Mutating a nanobody against an IrrE N-terminal-like domain

The target was the IrrE N-terminal-like domain-containing protein of Corynebacterium aquilae.

Target sequence: MAYSAGIRIIWHNGHARGYYDNERRVISLRNGMSDREARSTLAHELGHALHGDTPTPDPVLHARQERRANEFAARLLIDPAELAVAEAAYGADTFTLARELDVSPHLIDTFRATVRTR

Starting nanobody, numbered sequentially: EVQLVESGGGLVQPGGSLRLSCAASGRTFRPLAMGWYRQAPGKGRELVAGIIRLDIVIGYADSVKGRFTISRDNAKNTLYLQMNSLRPEDTAVYYCAFSRFYLFVDGTDYVDYWGQGTLVTVSS

Folding the sequences together gives this model.
């Protein structure tokens, strides 16, 4: 059987920034996002894909899935050494660091929260 | 500009092994996805193996699973493909591929950088 485990990337219009369709093995990203937003959204959706997450009406499970996907995205996109250098050069402001590291601001906050609770 | 240079190809007998390497050079560059594609004569390029940051392997083509192992050495900025139990149908030009923003997908649409390719020939 040929390789079929790859995840396809498609683009959509609408409200959601992105989603992962486990049946089709597709990540969909909203058209018109900046590269920073698209990369961060892609990393988040990859977190769902690697854990096999599917939509759930359970708000507790949903929040857990979202937290895990955000933590995965932060770990994937943010190098601790690069963040430390950026903090030394530009200070601790979340939006400044997000711009310098080219990620969505909430991933900076997620990364810092994850390091603190370790 | 990022440059990718493959090495390790050659002629090998069925059942043999080869290790392909891909060295990345250029300015500061940290890809999201890295992988190996191959192109047999008269066929399109197919994804053989993919790996992302944190050394997470995202998959192998079914035809190579259990025989090939993708890995990387972040310190040397090098991607590897260990190919064991080689078969004549593995004969192809092998390309390393890097993507800054996207996972590897069916086809080649999201590859940002390609190497020049290294020929692997499996023949008696």
């Amino acid at each position: 059987m040929a390789y079929s485990a790859g995840i396809r990337i498609i683009w959509h219009n609408g409200h959601a920034r992105g989603y992962y369709d486990n049946e089709r093995r597709v990540i969909s990203l909203r058209n018109g996002m900046s590269d920073r937003e698209a990369r961060s959204t892609l990393a988040h959706e990859l977190g769902h894909a690697l854990h096999g997450d599917t939509p759930t009406p359970d708000p507790v499970l949903h929040a857990r899935q979202e937290r895990r996907a955000n933590e995965f995205a932060a770990r994937l996109l943010i190098d601790p050494a690069e963040l430390a250098v950026a903090e030394a050069a530009y200070g601790a402001d979340t939006f400044t660091l997000a711009r310098e590291l080219d990620v969505s601001p909430h991933l900076i906050d997620t990364f810092r929260a994850t390091v603190r609770t370790r | 500009e990022v440059q990718l240079v493959e090495s390790g190809g050659g002629l090998v007998q069925p059942g043999g092994s080869l290790r392909l390497s891909c060295a990345a050079s250029g300015r500061t560059f940290r890809p999201l996805a890295m992988g190996w594609y191959r192109q047999a004569p008269g066929k399109g390029r197919e994804l053989v193996a993919g790996i992302i940051r944190l050394d997470i392997v995202i998959g192998y083509a079914d035809s190579v699973k259990g025989r090939f192992t993708i890995s990387r050495d972040n310190a040397k900025n090098t991607l590897y493909l260990q190919m064991n139990s080689l078969r004549p149908e593995d004969t192809a030009v092998y390309y390393c591929a890097f993507s800054r923003f996207y996972l590897f997908v069916d086809g080649t649409d999201y590859v940002d950088y390609w190497g020049q390719g290294t020929l692997v020939t499996v023949s008696s």

Nothing was measured in a laboratory: the structures were predicted, and each effect was judged from the computed interface.

The first variant put proline in place of the nanobody's Ile52, a CDR2 residue that lay against target Leu76. Predicted binding was weaker than for the parent, the starting design. No reliable pose emerged, so any explanation is tentative, but proline may have distorted the loop's backbone.

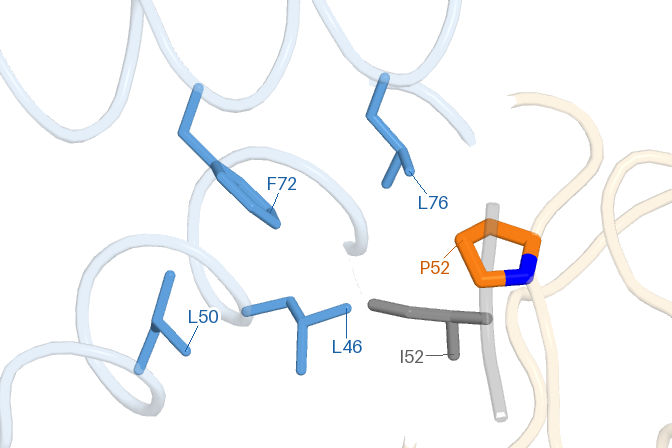
Proline in place of Ile52 near target Phe72 and Leu76, with the old side chain gray, the new one orange and target residues blue. The close-ups each come from a single predicted structure, whose polar contacts are dashed; the description keeps to bonds found in a majority of the models.

Next came phenylalanine in place of Tyr102 in CDR3, which touched target Ile9, Trp11 and Leu42. Predicted binding became much stronger, and this variant became the parent. In a shifted pose, Phe102 met target Ile9, Leu42 and Leu46, while neighboring Phe101 gained target Trp11 and Leu29. Removing the hydroxyl probably let the ring settle among nonpolar side chains.

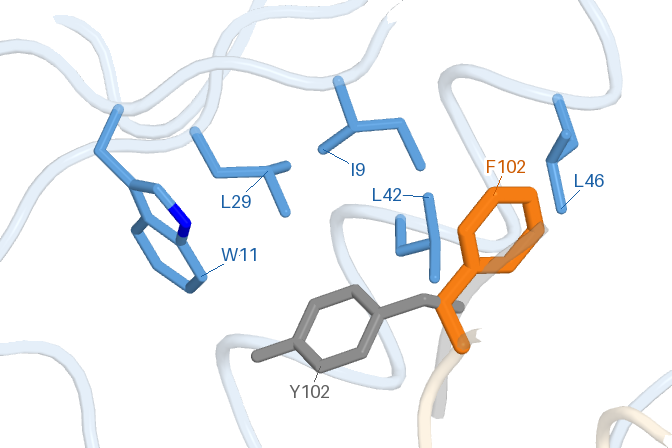
Phenylalanine in place of Tyr102, with target Ile9, Trp11, Leu42 and Leu46.

Glutamine was then tried in place of Phe104, a CDR3 residue resting on target Ile9. The result was stronger predicted binding, and the mutation was kept. Gln104 hydrogen-bonded to the backbone of that isoleucine, and the nanobody's Phe102 and Asp106 reached target Ile7 and Arg8, respectively. This target strand apparently offered backbone groups that an amide could pair with and a phenyl ring could not.

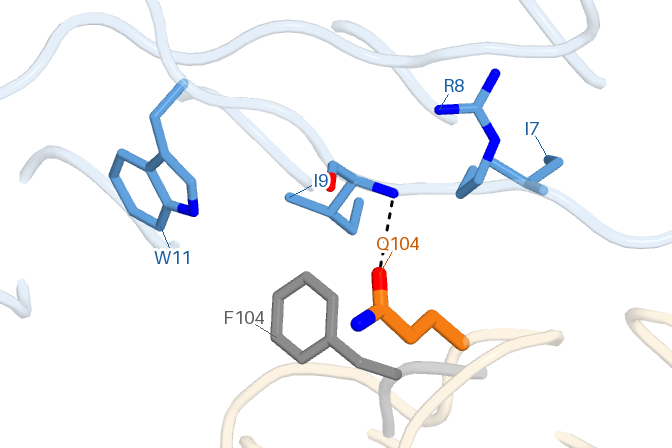
Glutamine in place of Phe104, beside target Ile7, Arg8 and Ile9.

Phe101 in CDR3 now sat among target Trp11, Leu29, Ala38, Arg39 and Leu42. With tyrosine in its place, predicted binding was weaker and the parent stayed. Tyr101 formed a hydrogen bond to target Asp35 but lost Trp11 and Leu29. The new bond seemingly did not repay the lost hydrophobic packing.

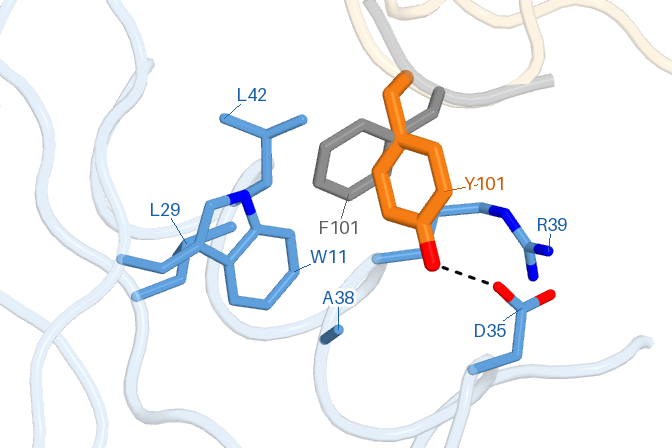
Tyrosine in place of Phe101, with target Trp11, Leu29, Asp35 and Arg39.

Aspartate in place of the same Phe101 brought a negative charge near target Arg39. Predicted binding was far weaker. Asp101 made a salt bridge with the arginine, but the ring's packing vanished, the pose moved and the nanobody's Gln104 lost its hydrogen bond. Filling this largely nonpolar site evidently mattered more than pairing charges.

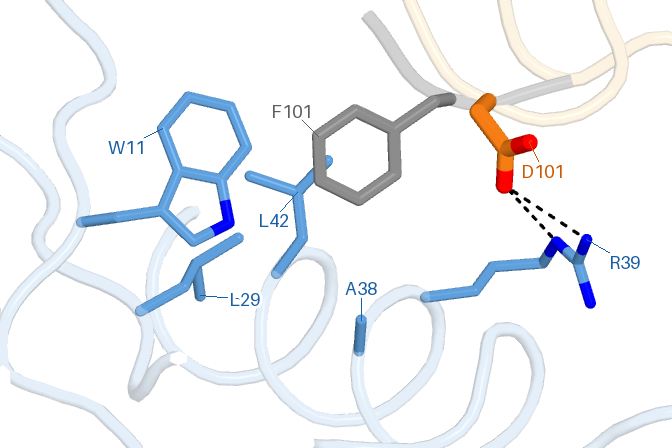
Aspartate in place of Phe101, with target Trp11, Leu29, Arg39 and Leu42.

Another variant had leucine in place of Gln104, the hydrogen-bond partner of the target's Ile9 backbone. It showed much weaker predicted binding. Leu104 touched target Met1 instead, and the contacts with target Ile7 and Arg8 that had arrived with glutamine disappeared. Both leucine and phenylalanine fared worse than glutamine here, suggesting that the polar bond helped position CDR3.

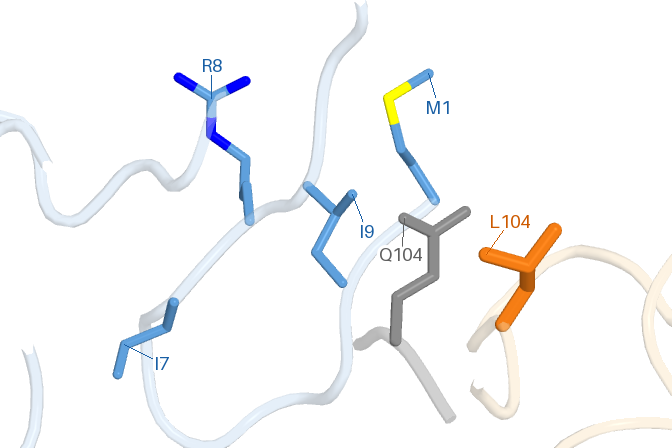
Leucine in place of Gln104, with target Met1, Ile7, Arg8 and Ile9.

In CDR2, Arg53 lay against target Leu76 and hydrogen-bonded to the backbones of Leu76 and Leu77. Leucine in its place left predicted binding far weaker. The variant could not be docked with confidence, though losing a side chain able to bond to the end of that target helix is a plausible cause.

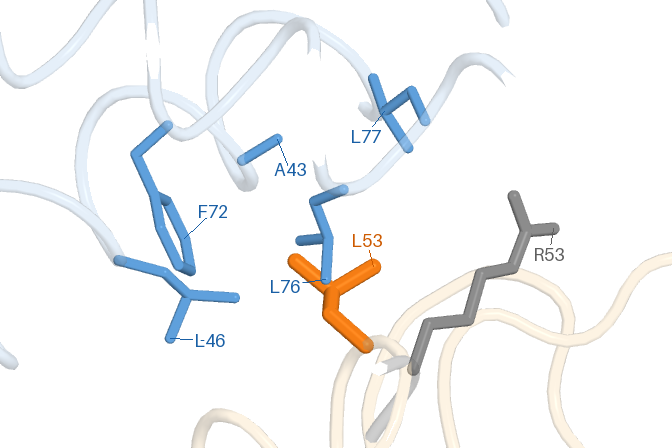
Leucine in place of Arg53, overlaid on the parent's pose near target Leu76 and Leu77.

Threonine went in place of Ile56, a CDR2 residue touching target Leu50 and Phe72. Predicted binding weakened sharply. Thr56 kept Leu50 but lost Phe72, and the nanobody's Leu32 and Arg53 both parted from target Leu77. A smaller, more polar side chain probably could not span the two hydrophobic residues.

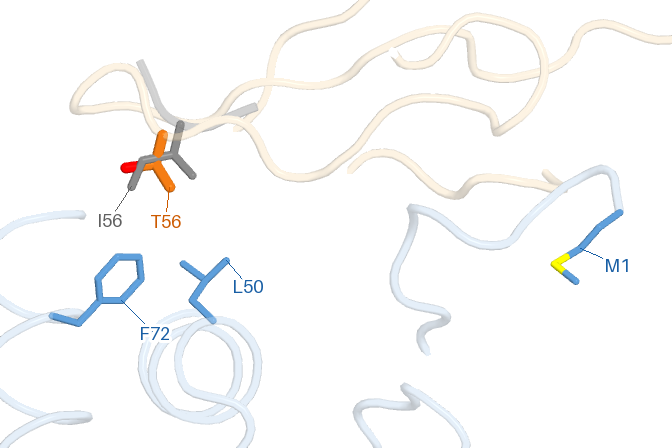
Threonine in place of Ile56, with target Leu50 and Phe72.

One variant combined tryptophan in place of Ile52, which contacted target Leu76, with phenylalanine in place of Ile56, which contacted target Leu50 and Phe72. Much weaker predicted binding followed. The pose changed, leaving Trp52 on target Leu46 and Phe56 without a consistent partner. The rings may have been too bulky, although their effects could not be separated.

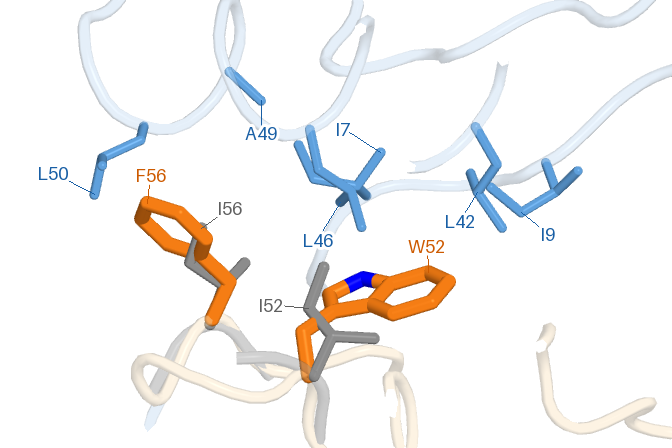
Tryptophan in place of Ile52 and phenylalanine in place of Ile56, with the parent overlaid on the new pose near target Leu46 and Leu50.

Proline in place of Val57, a CDR2 residue that only grazed target Met1, was paired with glycine in place of Phe101, whose ring reached from target Trp11 to Leu42. For this pair, predicted binding was far weaker. Pro57 still just brushed Met1, while Gly101 held no lasting contact. Removing the ring was the likelier cause, given the other mutations there, but proline may have contributed.

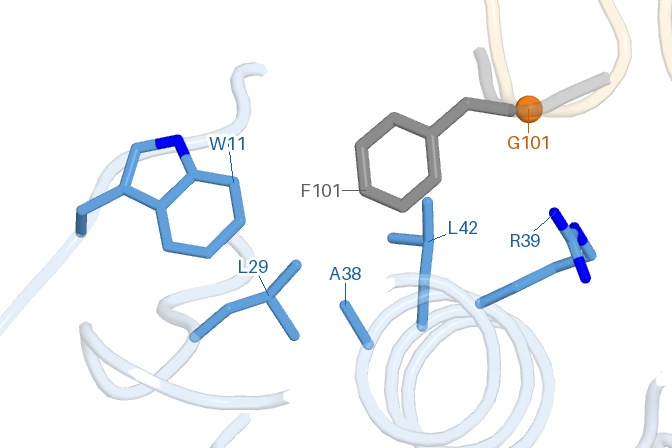
Glycine in place of Phe101, with target Trp11, Leu29, Arg39 and Leu42.

Leu54 in CDR2 leaned on target Arg75 and Leu76. Putting alanine in its place made predicted binding much weaker. Ala54 had no stable contact, presumably because a methyl group was too short to reach the helix.

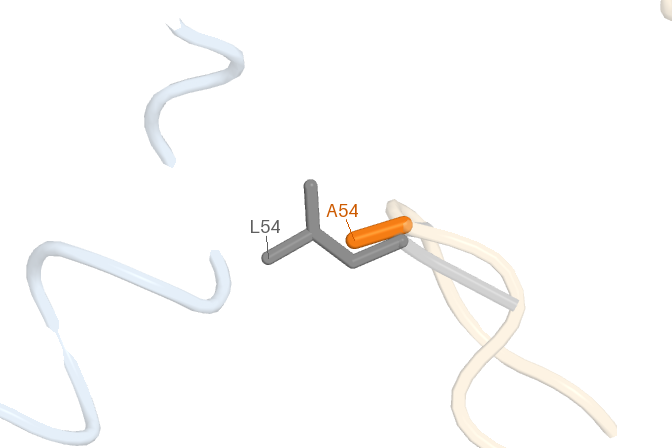
Alanine in place of Leu54, with the parent overlaid on the new pose and no target residue close enough to draw.

Glutamine was introduced in place of Ile58, a CDR2 residue that skimmed target Ser4, Ala5 and Gly6. Predicted binding came out far weaker. Gln58 was similarly peripheral, and the only contact lost was between the nanobody's Asp106 and target Arg8. The contacts did not explain so large an effect.

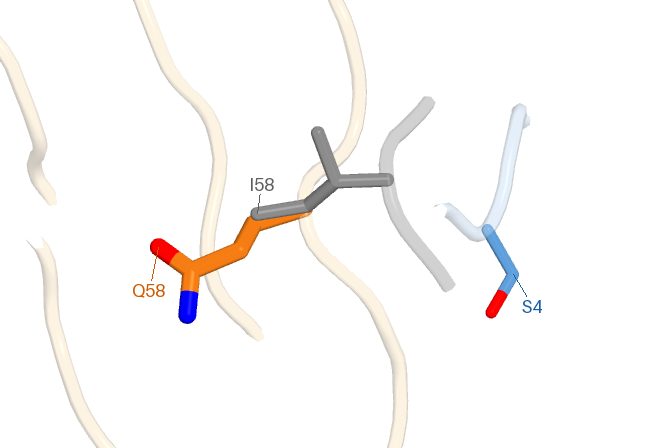
Glutamine in place of Ile58, near target Ser4.

Alanine in place of Arg53, which bonded to the backbones of target Leu76 and Leu77, came together with threonine in place of Val57, at the fringe of target Met1. This variant had much weaker predicted binding. Ala53 still touched Leu76 but lacked the hydrogen bonds, and Thr57 met target Gly6 and Ile7 in an altered pose. The result fitted a role for the arginine without isolating it.

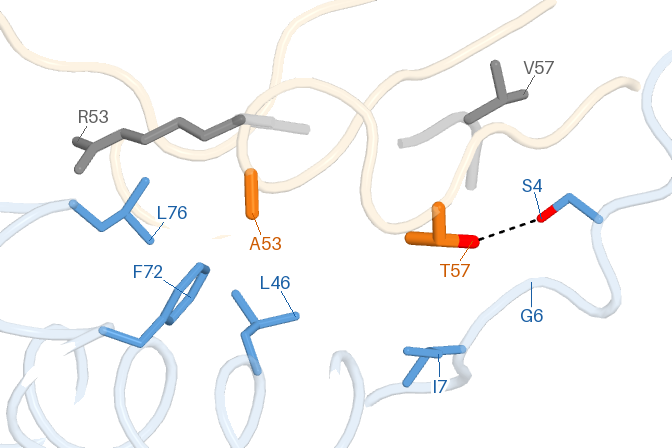
Alanine in place of Arg53 and threonine in place of Val57, with the parent overlaid on the new pose near target Gly6, Ile7 and Leu76.

Also in CDR2, glutamate in place of Asp55, which had no regular target contact, accompanied arginine in place of Gly59, which hardly reached target Ser4. Predicted binding was stronger, and both mutations entered the parent. Glu55 remained unengaged, whereas Arg59 hydrogen-bonded to the backbones of target Ser4 and Ala5 and lay against Ala5. Those contacts with the N-terminal loop suggested arginine as the source of the gain, but neither mutation was tested alone.

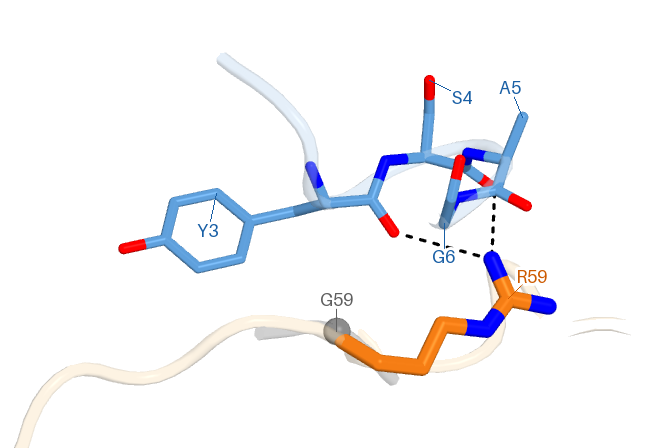
Arginine in place of Gly59, with target Tyr3, Ser4, Ala5 and Gly6.

Leucine was tried in place of Phe102, which by then touched target Ile7, Ile9, Leu42 and Leu46. That weakened predicted binding. Leu102 retained only Ile9 and Leu42, and the nanobody's Val105 lost its backbone hydrogen bond to target Ile7. Alongside the tyrosine result, this suggested a site suited to a side chain both large and nonpolar.

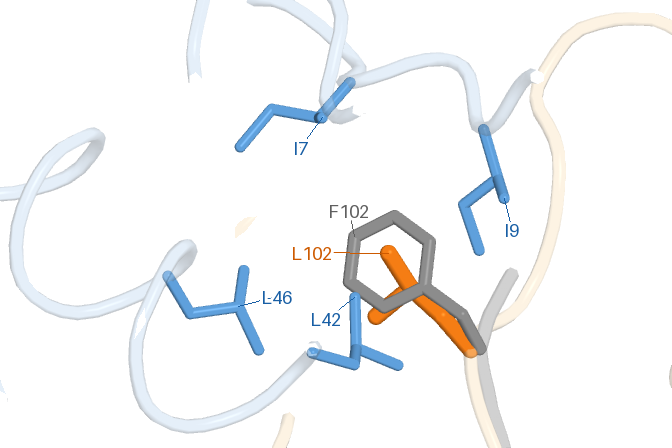
Leucine in place of Phe102, with target Ile7, Ile9, Leu42 and Leu46.

Tyr110 in CDR3 rested on target Ile9 and hydrogen-bonded to target Trp11. With phenylalanine in its place, predicted binding was essentially unchanged, and the parent was retained. Phe110 packed against both residues, perhaps offsetting the lost bond.

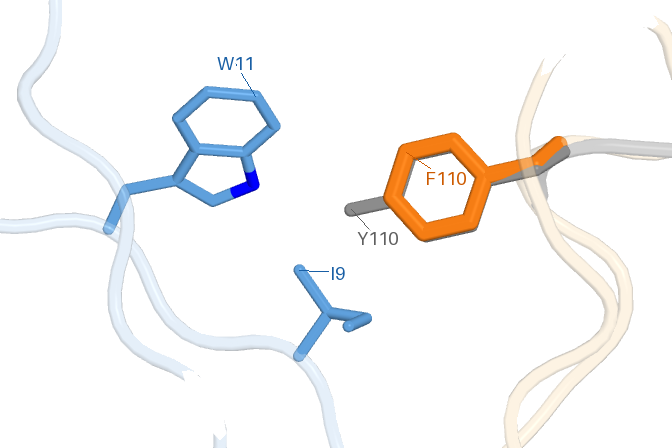
Phenylalanine in place of Tyr110, with target Ile9 and Trp11.

Valine was placed at the position of Phe101, amid target Trp11, Leu29, Ala38, Arg39 and Leu42. Predicted binding proved far weaker. Val101 scarcely reached Arg39 and Leu42, and the pose shifted. Being hydrophobic was apparently not enough without the size of the ring.

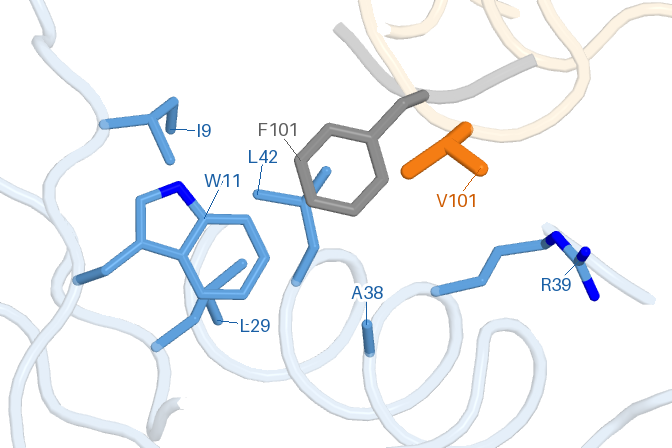
Valine in place of Phe101, with target Trp11, Leu29, Arg39 and Leu42.

The best design carried glutamate in place of Asp55, arginine in place of Gly59, phenylalanine in place of Tyr102 and glutamine in place of Phe104. Its predicted binding was much stronger than at the start, and its interface was modelled with confidence.

Final nanobody: EVQLVESGGGLVQPGGSLRLSCAASGRTFRPLAMGWYRQAPGKGRELVAGIIRLEIVIRYADSVKGRFTISRDNAKNTLYLQMNSLRPEDTAVYYCAFSRFFLQVDGTDYVDYWGQGTLVTVSS

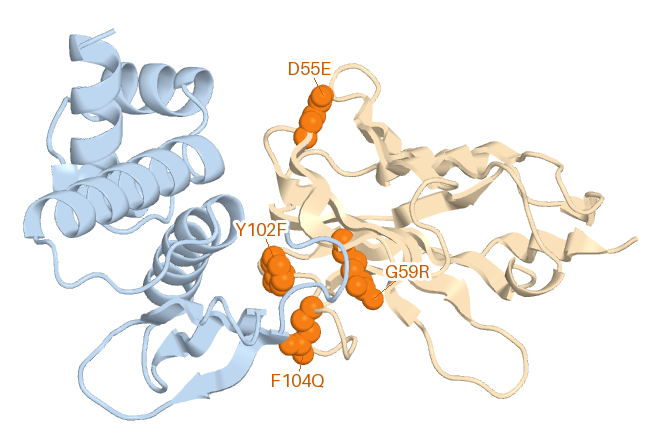
The final complex, with the target pale blue, the nanobody pale orange and the mutated side chains as orange spheres.

Against this target, the predictions favor phenylalanines at nanobody positions 101 and 102, covering the hydrophobic surface formed by target Ile7, Ile9, Trp11, Leu29, Leu42 and Leu46. They also favor the aliphatic Ile52, Leu54 and Ile56 of CDR2 against target Leu50, Phe72, Arg75 and Leu76. Polar side chains appear useful where they reach target backbone: Gln104 at Ile9, and probably Arg59 at Ser4 and Ala5. Arg53 and Ile58 seem worth keeping, although neither had a clear contact in the final model, while position 110 accepts tyrosine or phenylalanine. The predictions disfavor shrinking the hydrophobic anchors, adding a hydroxyl at 101 or 102 or a charge at 101, and putting proline at 52 or bulky rings at 52 and 56 together.